Researcher: The target is ferrous iron transport protein A from Clostridiaceae, possibly just one domain of it. The site combines loops near its N-terminus with neighbouring strands, loops and a helix, and the binder is an antibody Fv.

Target sequence: MMPLSFVNSGEVVEIIKIVGNENFVKRLMEMGFNTGSQVKMVKNSDGNLIVGLGEGRIVLGRAMAGKVMVSN

Starting design: VH: EVQLLESGGGLVQPGGSLRLSCAASGFTLNDYAMAWVRQAPGKGLEWVSLLMPESDTAYYADSVKGRFTISRDNSKNTLFLQMNRLRVEDTAVYFCVRNRSRTSLALGLWGRGTLVTVSS VL: DIQMTQSPSTLSASVGDRVTMTCRASQTLKKYLAWYQQKPGKAPKLLIYQASSLESGIPSRFSGSGSGTEFTLTISSLQPDDVATYYCQQASVTSTFGLGTKVEIK

Predicted starting complex, target first:
Amino acid sequence: MMPLSFVNSGEVVEIIKIVGNENFVKRLMEMGFNTGSQVKMVKNSDGNLIVGLGEGRIVLGRAMAGKVMVSN
Amino acid sequence: EVQLLESGGGLVQPGGSLRLSCAASGFTLNDYAMAWVRQAPGKGLEWVSLLMPESDTAYYADSVKGRFTISRDNSKNTLFLQMNRLRVEDTAVYFCVRNRSRTSLALGLWGRGTLVTVSS
Amino acid sequence: DIQMTQSPSTLSASVGDRVTMTCRASQTLKKYLAWYQQKPGKAPKLLIYQASSLESGIPSRFSGSGSGTEFTLTISSLQPDDVATYYCQQASVTSTFGLGTKVEIK
């Protein structure tokens, strides 16, 4: 299990869980970060991350992405 | 110069406590994932704990969970490992480690280690 | 937990030989595998990250390969300076190291 913030560009990973308080977890799940969902790392470089979730793209801060745990 | 320097190791009796320090220079500690890795005499490497960048999120090996606490003080650019209820099997050299980069968890920068001996 | 099994536990070779050692994971991994070199009394040193990427300052005779459950570290021409123990590691929040491969000159 690893943080989404350390997934390389081009990789597809599965969401395992979100670490954080109840409100934070709820907000990320409402954005589509649900257990079992696949997410594609579109861009991971110095700065914000861009991930593919479903048909859409989402911009994440690195600290926020670090709380999304994925399969390794 | 980028470096990590551990201190605080020593001899302690079973059941005792010890706090390890790791002074970081040449980079901002809070920007990186930081880890403690230990090596018992004549044995292999064992991961102990990881502290995530820019947060208080920490992970622990099952063998130390509930007894050890990883933390940092950003004003001193220093990482800590508080070790409580120490056991003989905790005897090891403890390395402070920084991940390779902000995008990789590989362990890129290692301190020289500090020896902890738990013995009657 | 993912178990990392290294083989052989000890490897003896002559200077100039091509040396290969393996790391097997109990489950399929992404490429987030690292290799470290450790000499007696010293801290480990990162050699390879992401299975095949060479760390800065590491001689090009070191290379990594593999995917899934089997990963390989190769030294193309063994040098006396390469006498050490080599560890593989799953680079994750709950990291797991192999038990090591000790490389000796015969």
């Amino acid at each position: 299990m690893m943080p989404l913030s350390f997934v390389n560009s081009g990789e597809v990973v599965e969401i395992i869980k979100i670490v954080g308080n109840e409100n934070f977890v709820k907000r990320l799940m409402e954005m589509g970060f649900n257990t079992g969902s696949q997410v594609k790392m579109v861009k991971n470089s110095d700065g914000n991350l861009i991930v593919g979730l479903g048909e859409g793209r989402i911009v994440l801060g690195r600290a926020m992405a670090g709380k999304v745990m994925v399969s390794n | 110069e980028v470096q990590l320097l551990e201190s605080g190791g020593g001899l302690v009796q079973p059941g005792g406590s010890l706090r390890l320090s790791c002074a970081a220079s040449g980079f901002t500690l809070n920007d990186y994932a930081m880890a403690w890795v230990r090596q018992a005499p004549g044995k292999g490497l064992e991961w102990v704990s990881l502290l995530m960048p820019e947060s208080d999120t920490a992970y622990y090996a099952d063998s130390v969970k509930g007894r050890f606490t990883i933390s940092r003080d950003n004003s001193k650019n220093t990482l800590f490992l508080q070790m409580n209820r120490l056991r003989v099997e905790d005897t090891a050299v403890y390395f402070c480690v920084r991940n390779r980069s902000r995008t990789s968890l590989a362990l890129g920068l290692w301190g020289r280690g500090t020896l902890v001996t738990v013995s009657s | 937990d993912i178990q990392m099994t290294q083989s052989p536990s000890t490897l003896s070779a002559s200077v100039g030989d091509r040396v290969t050692m393996t790391c097997r994971a109990s489950q399929t991994l992404k490429k987030y595998l690292a290799w470290y070199q450790q000499k007696p009394g010293k801290a480990p040193k990162l050699l390879i990250y992401q299975a095949s990427s060479l760390e800065s300052g590491i001689p090009s005779r070191f290379s990594g390969s593999g995917s899934g459950t089997e990963f390989t570290l190769t030294i193309s021409s063994l040098q006396p300076d390469d006498v050490a123990t080599y560890y593989c590691q799953q680079a994750s929040v709950t990291s797991t190291f192999g038990l090591g491969t000790k490389v000796e000159i015969k």

How do they meet?

Modeller: Numbering runs sequentially along each chain, and binder residues are marked VH or VL. VH M52 rests against target P3, F6 and G66, and VH L105 also meets F6. VH R102 and T103 reach target R62 and the N44–S45 loop, respectively. VL K31, Y32 and Q50 gather around target N8, VL K30 meets target V12 and N72, and VL V93 lies against target P3 and M69. However believable they seem, all the structures and binding effects here are computed, not measured.

Researcher: With that design as the template, what happens with VL Y32S in CDR-L1 plus VL V93H in CDR-L3?

Modeller: The pair is predicted to weaken binding, so the template stays. The tyrosine lies against target M2 and N8 and hydrogen-bonds to the N8 backbone, whereas serine only grazes M2. Histidine keeps valine's contacts with target P3 and M69 and adds packing and a hydrogen bond at target M1. Losing the tyrosine is the likelier cost, though the swaps are not separated.

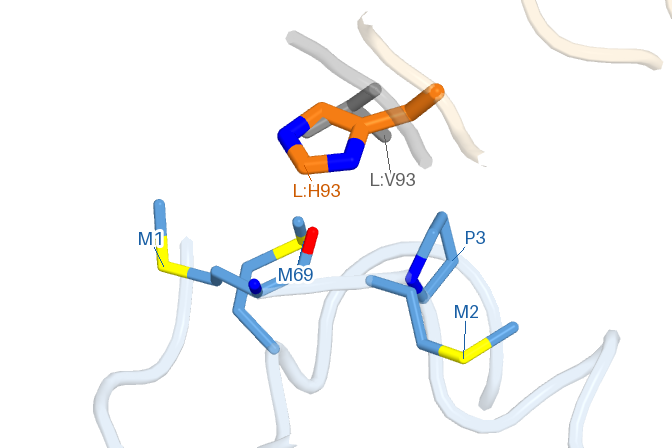
VL V93H is shown with the old side chain gray, the new one orange, and target M1, M2, P3 and M69 blue. These views use one predicted model apiece and draw its polar contacts as dashes; the description keeps to bonds found in a majority of the models.

Researcher: What about VL K30H in CDR-L1?

Modeller: It is predicted to leave binding about the same, and is not kept. Lysine hydrogen-bonds to the backbone of target V12, histidine to that of target N72, and both lean on N72. Nearby, VL Y32 gains a hydrogen bond to target E11 while packing around target N8 is lost. It looks like an even trade.

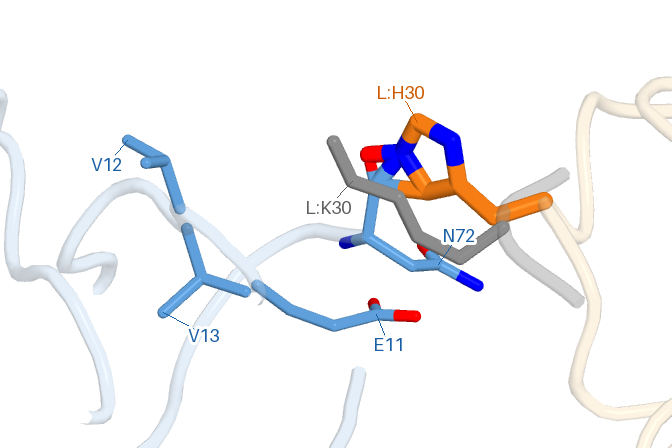
VL K30H is shown with target E11, V12, V13 and N72.

Researcher: And VL S92I in CDR-L3?

Modeller: This swap is predicted to impair binding, so serine stays. Serine only brushes target M1 and N72, while isoleucine settles against target M2, and VL Y32 gains contact with target E11. However, VH M52 loses target G66, VL V93 loses M69 and VL K31 loses N8. The branched side chain may win its contact by shifting the wider interface.

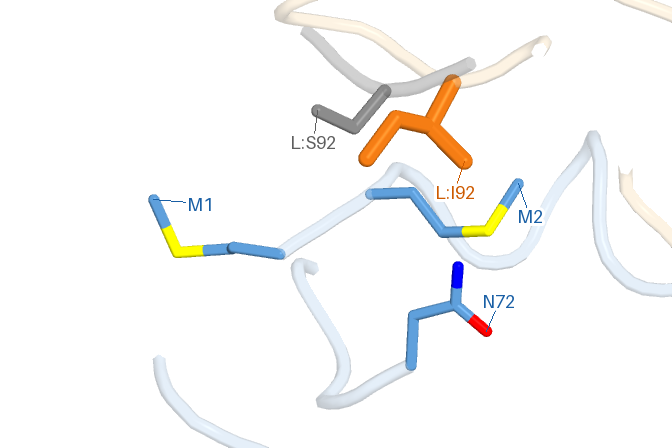
VL S92I appears beside target M1, M2 and N72.

Researcher: How does VH Y59D in CDR-H2 fare?

Modeller: It is predicted to weaken binding and is dropped. Tyrosine lightly touches target V19 and M69, but aspartate holds no lasting contact, and VL V93 also loses M69. A short, charged group is probably a poor substitute for a ring beside these hydrophobic residues.

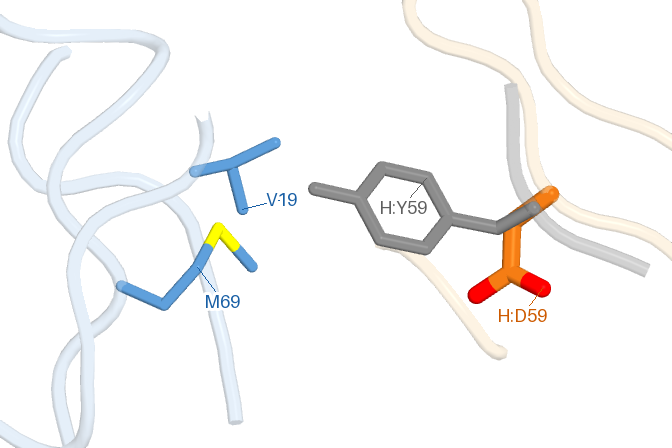
VH Y59D is shown with target V19 and M69.

Researcher: What does VL Y32E do?

Modeller: It is predicted to impair binding severely, and the template stands. Glutamate still reaches target M2 but gives up tyrosine's packing and hydrogen bond at target N8. Across the interface, CDR-H3 loses its hydrogen bond to target R62 and its contacts with N44 and S45, suggesting that the ring helps seat the whole Fv.

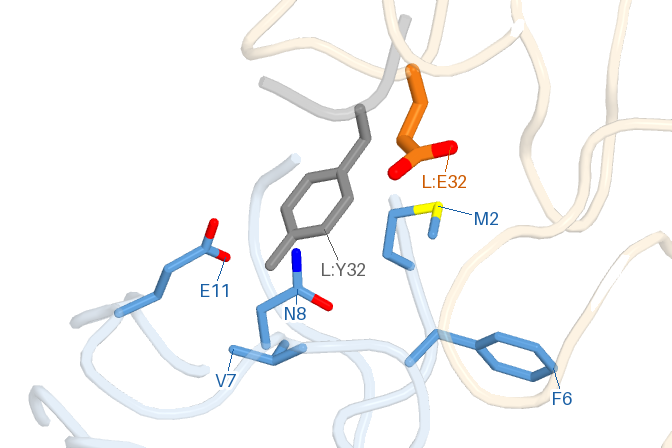
VL Y32E is shown among target M2, F6, V7, N8 and E11.

Researcher: And VL Y32L at the same position?

Modeller: Leucine is also predicted to weaken binding greatly, so tyrosine stays. It keeps target M2 but loses both interactions with N8, and VH contacts with target G66 and S45 go too. Since an uncharged replacement also suffers, charge alone is an unlikely explanation. Serine, glutamate and leucine all lack the long aromatic side chain with a polar tip that appears to span M2 and N8.

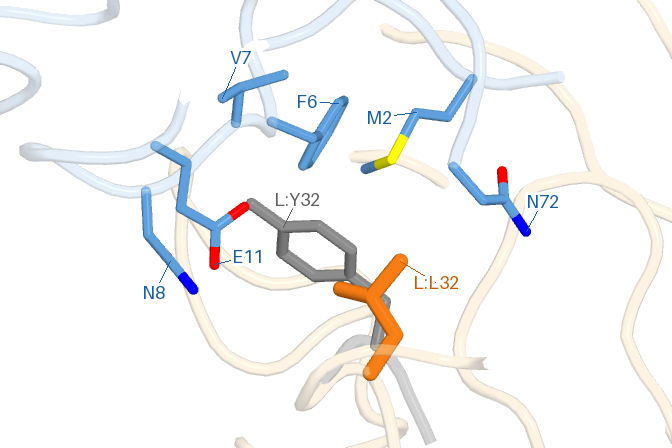
VL Y32L is shown among target M2, F6, V7, N8, E11 and N72.

Researcher: What comes of VH L105V in CDR-H3?

Modeller: Predicted binding is essentially unchanged, and the template keeps leucine. Leucine sits against target F6, and valine touches both F6 and M2. VH A33 also closes on F6, and VH Y59 hydrogen-bonds to the backbone of target G66, without a net benefit. Either aliphatic side chain seems adequate for this hydrophobic patch.

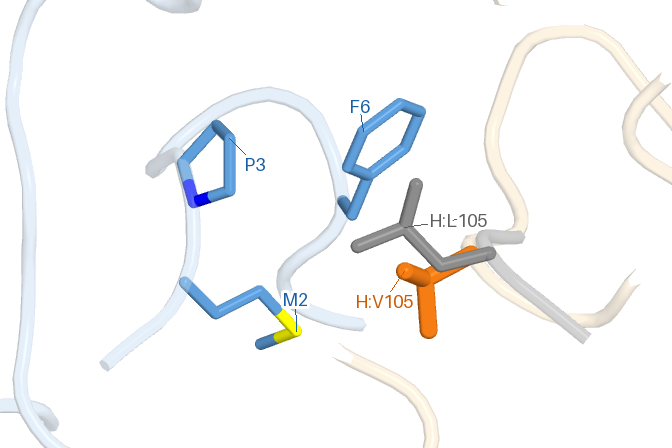
VH L105V appears with target M2, P3 and F6.

Researcher: What about VH S101Q together with VH R102K, also in CDR-H3?

Modeller: This variant is predicted to improve binding and becomes the template. Serine skims target F6, while glutamine has no stable partner. Lysine preserves the backbone hydrogen bond to target R62 without arginine's close approach of like charges. Less repulsion is a reasonable explanation, but neither swap can be credited alone. The gain comes even though VL K31 loses target N8 and VL V93 loses target M69.

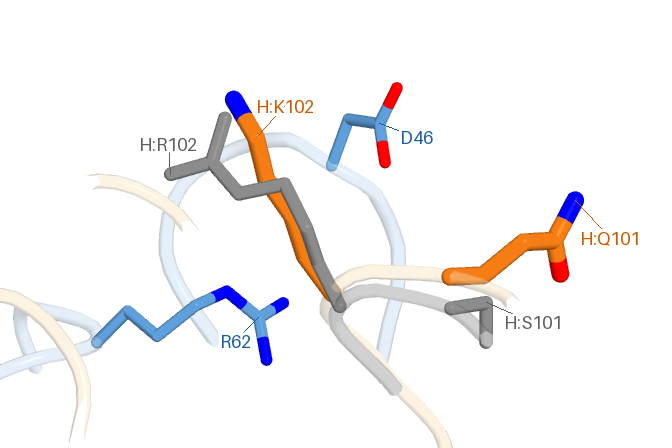
VH S101Q and R102K are shown with target D46 and R62.

Researcher: How does VH T57D in CDR-H2 compare with that template?

Modeller: It is predicted to strengthen binding and is carried forward. Threonine makes only a glancing contact with target V19, whereas aspartate forms a salt bridge with K67 on the target's helix. VL K31 also regains target N8. The gain probably comes from giving a nearly idle position an oppositely charged partner.

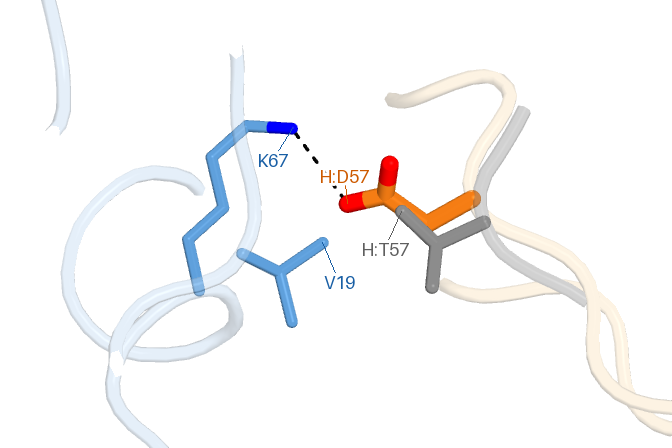
VH T57D appears beside target V19 and K67.

Researcher: And VH P53Y in the same loop?

Modeller: It is predicted to make little difference, so proline stays. Proline just reaches target F6. Tyrosine lies against target S5, F6 and R62, and hydrogen-bonds to S5 and the backbones of R62 and G66. VH D31 and E54 also engage R62, while VH T103 loses target S45. The contacts do not explain why this richer interface brings no advantage.

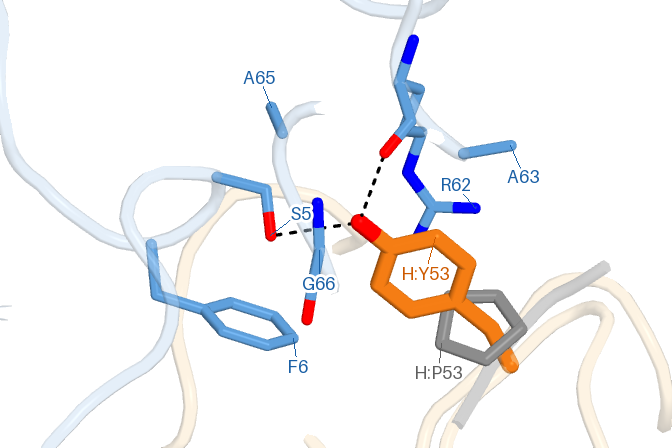
VH P53Y is shown among target S5, F6, R62, A63, A65 and G66.

Researcher: What happens with VH D57N?

Modeller: The swap is predicted to impair binding, and aspartate is retained. The salt bridge to target K67 gives way to faint contact with V19 and K67, and VL K31 loses target N8. Asparagine is nearly the same size as aspartate but neutral, which supports the inference that the charge matters here.

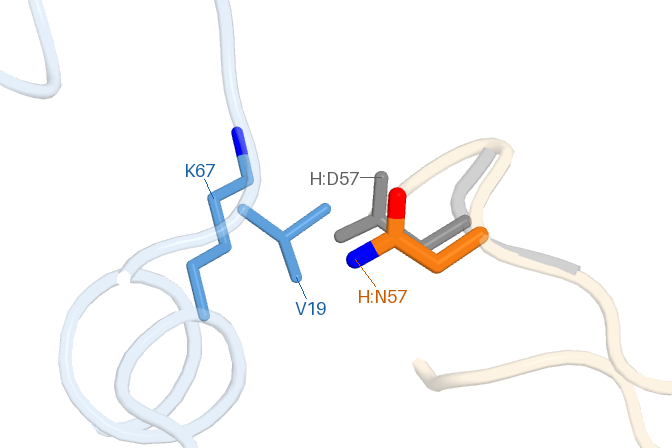
VH D57N appears beside target V19 and K67.

Researcher: How about VH A33L in CDR-H1 combined with VH Y59I in CDR-H2?

Modeller: Together they are predicted to weaken binding, and neither is kept. Leucine turns alanine's marginal contact with target F6 into real packing, but isoleucine loses tyrosine's light hold on target V19 and M69. VH K102 also stops resting against target R62. This variant alone cannot apportion the loss.

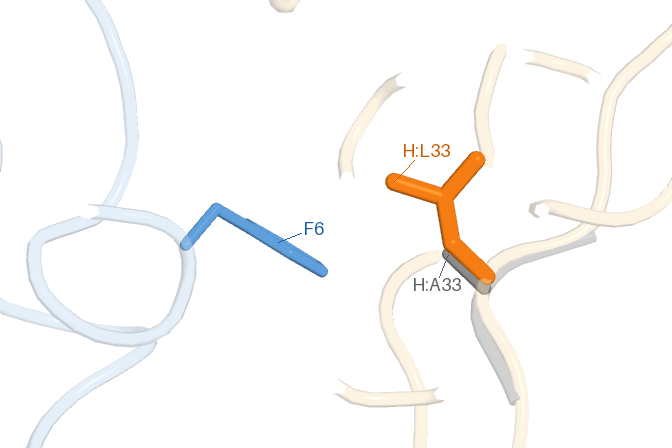
VH A33L is shown with target F6.

Researcher: And VH Y59I by itself?

Modeller: Alone it is predicted to weaken binding sharply, so the template is unchanged. The light contacts with target V19 and M69 vanish, as does that between VL K31 and target N8, which seems too little to explain so large an effect. Both aspartate and isoleucine fall short here, so the ring may help shape the interface. The milder loss in the paired variant suggests that VH A33L partly compensates, at least alongside isoleucine.

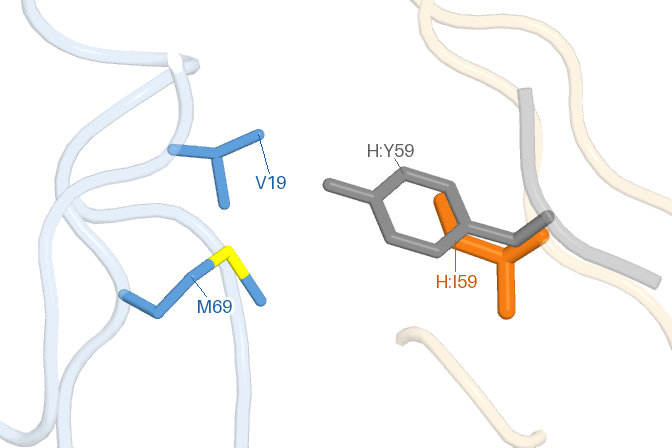
VH Y59I is shown with target V19 and M69.

Researcher: What does VL A91Q in CDR-L3 do?

Modeller: It is predicted to improve binding, and it joins the template. Alanine grazes target M2, and glutamine grazes both M2 and N72. VL Q50 also gains packing against target N8. The effect may be indirect, through the seating of neighbouring loops, since glutamine's own contacts explain little.

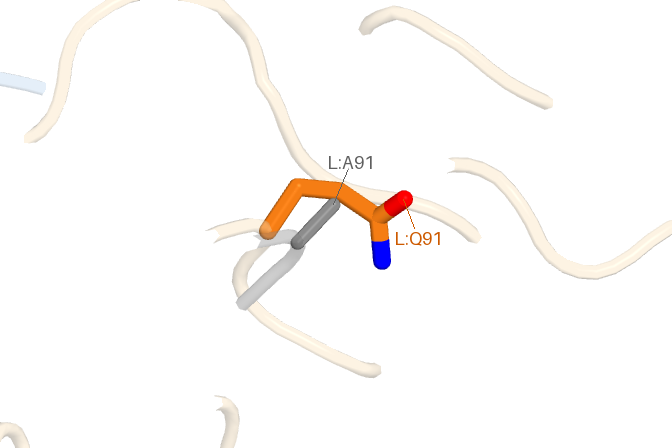
VL A91Q is shown with no target residue close enough to be drawn.

Researcher: What about VH A33D in CDR-H1?

Modeller: It is predicted to impair binding greatly and is discarded. Alanine sits at the edge of target F6, but with aspartate the complex cannot be placed reliably, so its contacts are unknown. One possible cause is the cost of burying a charge beside a hydrophobic ring.

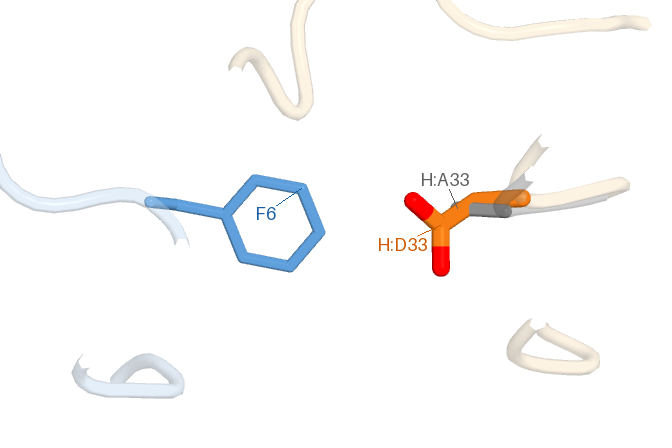
VH A33D is shown with target F6.

Researcher: And VH S55R in CDR-H2 with VL Q90L in CDR-L3?

Modeller: This pair is predicted to weaken binding, so neither swap is adopted. Serine only brushes target K67, while arginine presses against it, bringing positive charges together. Leucine makes firmer contact with target N72 than glutamine does, and VL Q91 gains a backbone hydrogen bond there. Yet VH L105 loses packing with target M2, VL K30 with V13 and VL Q50 with N8. Repulsion at K67 is plausible, though the VL swap could contribute.

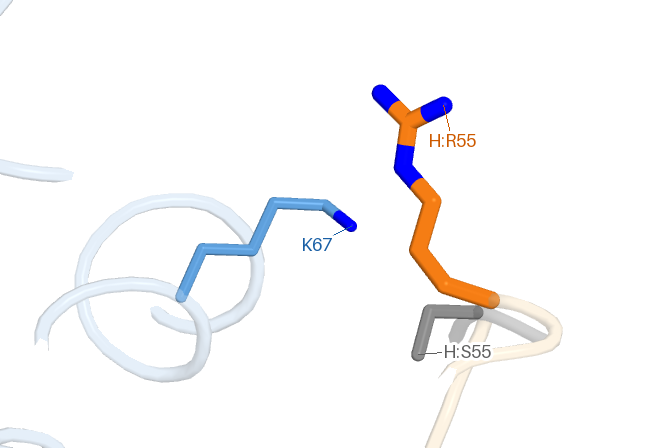
VH S55R appears beside target K67.

Researcher: Which design comes out best overall?

Modeller: The one carrying VH T57D, S101Q and R102K with VL A91Q. It is predicted to bind far more strongly than the starting design, and its interface is modelled with confidence.

Final design: VH: EVQLLESGGGLVQPGGSLRLSCAASGFTLNDYAMAWVRQAPGKGLEWVSLLMPESDDAYYADSVKGRFTISRDNSKNTLFLQMNRLRVEDTAVYFCVRNRQKTSLALGLWGRGTLVTVSS VL: DIQMTQSPSTLSASVGDRVTMTCRASQTLKKYLAWYQQKPGKAPKLLIYQASSLESGIPSRFSGSGSGTEFTLTISSLQPDDVATYYCQQQSVTSTFGLGTKVEIK

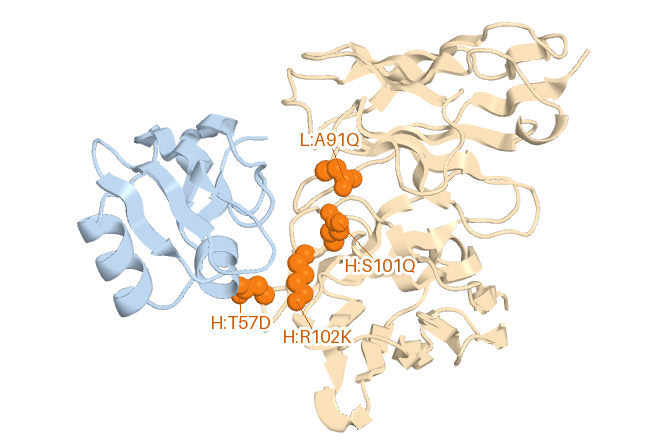
The whole final complex is shown with the target pale blue, the binder pale orange, and side chains that differ from the start as orange spheres.

Researcher: So what does this target want from a binder?

Modeller: The predictions favor hydrophobic cover for target M2, P3 and F6, supplied by VH M52, VL V93 and leucine or valine at VH 105. They favor tyrosine at VL 32, spanning target M2 and N8, and at VH 59, despite its sparse contacts. Polar partners complete the modelled interface, with VL Q50 at target N8, VL K31 at E11, VL K30 at V12 and N72, and VH T103 at N44 and S45.

At the target's positively charged helix, they favor aspartate at VH 57 opposite K67, and lysine at VH 102 near R62 in combination with glutamine at VH 101. Glutamine is also preferred to alanine at VL 91.

They argue against replacing either tyrosine, putting aspartate at VH 33 beside target F6, placing isoleucine at VL 92 and, less certainly, bringing arginine up to target K67. Added contacts alone do not ensure stronger predicted binding, so the predictions favor matching charges while preserving the existing fit.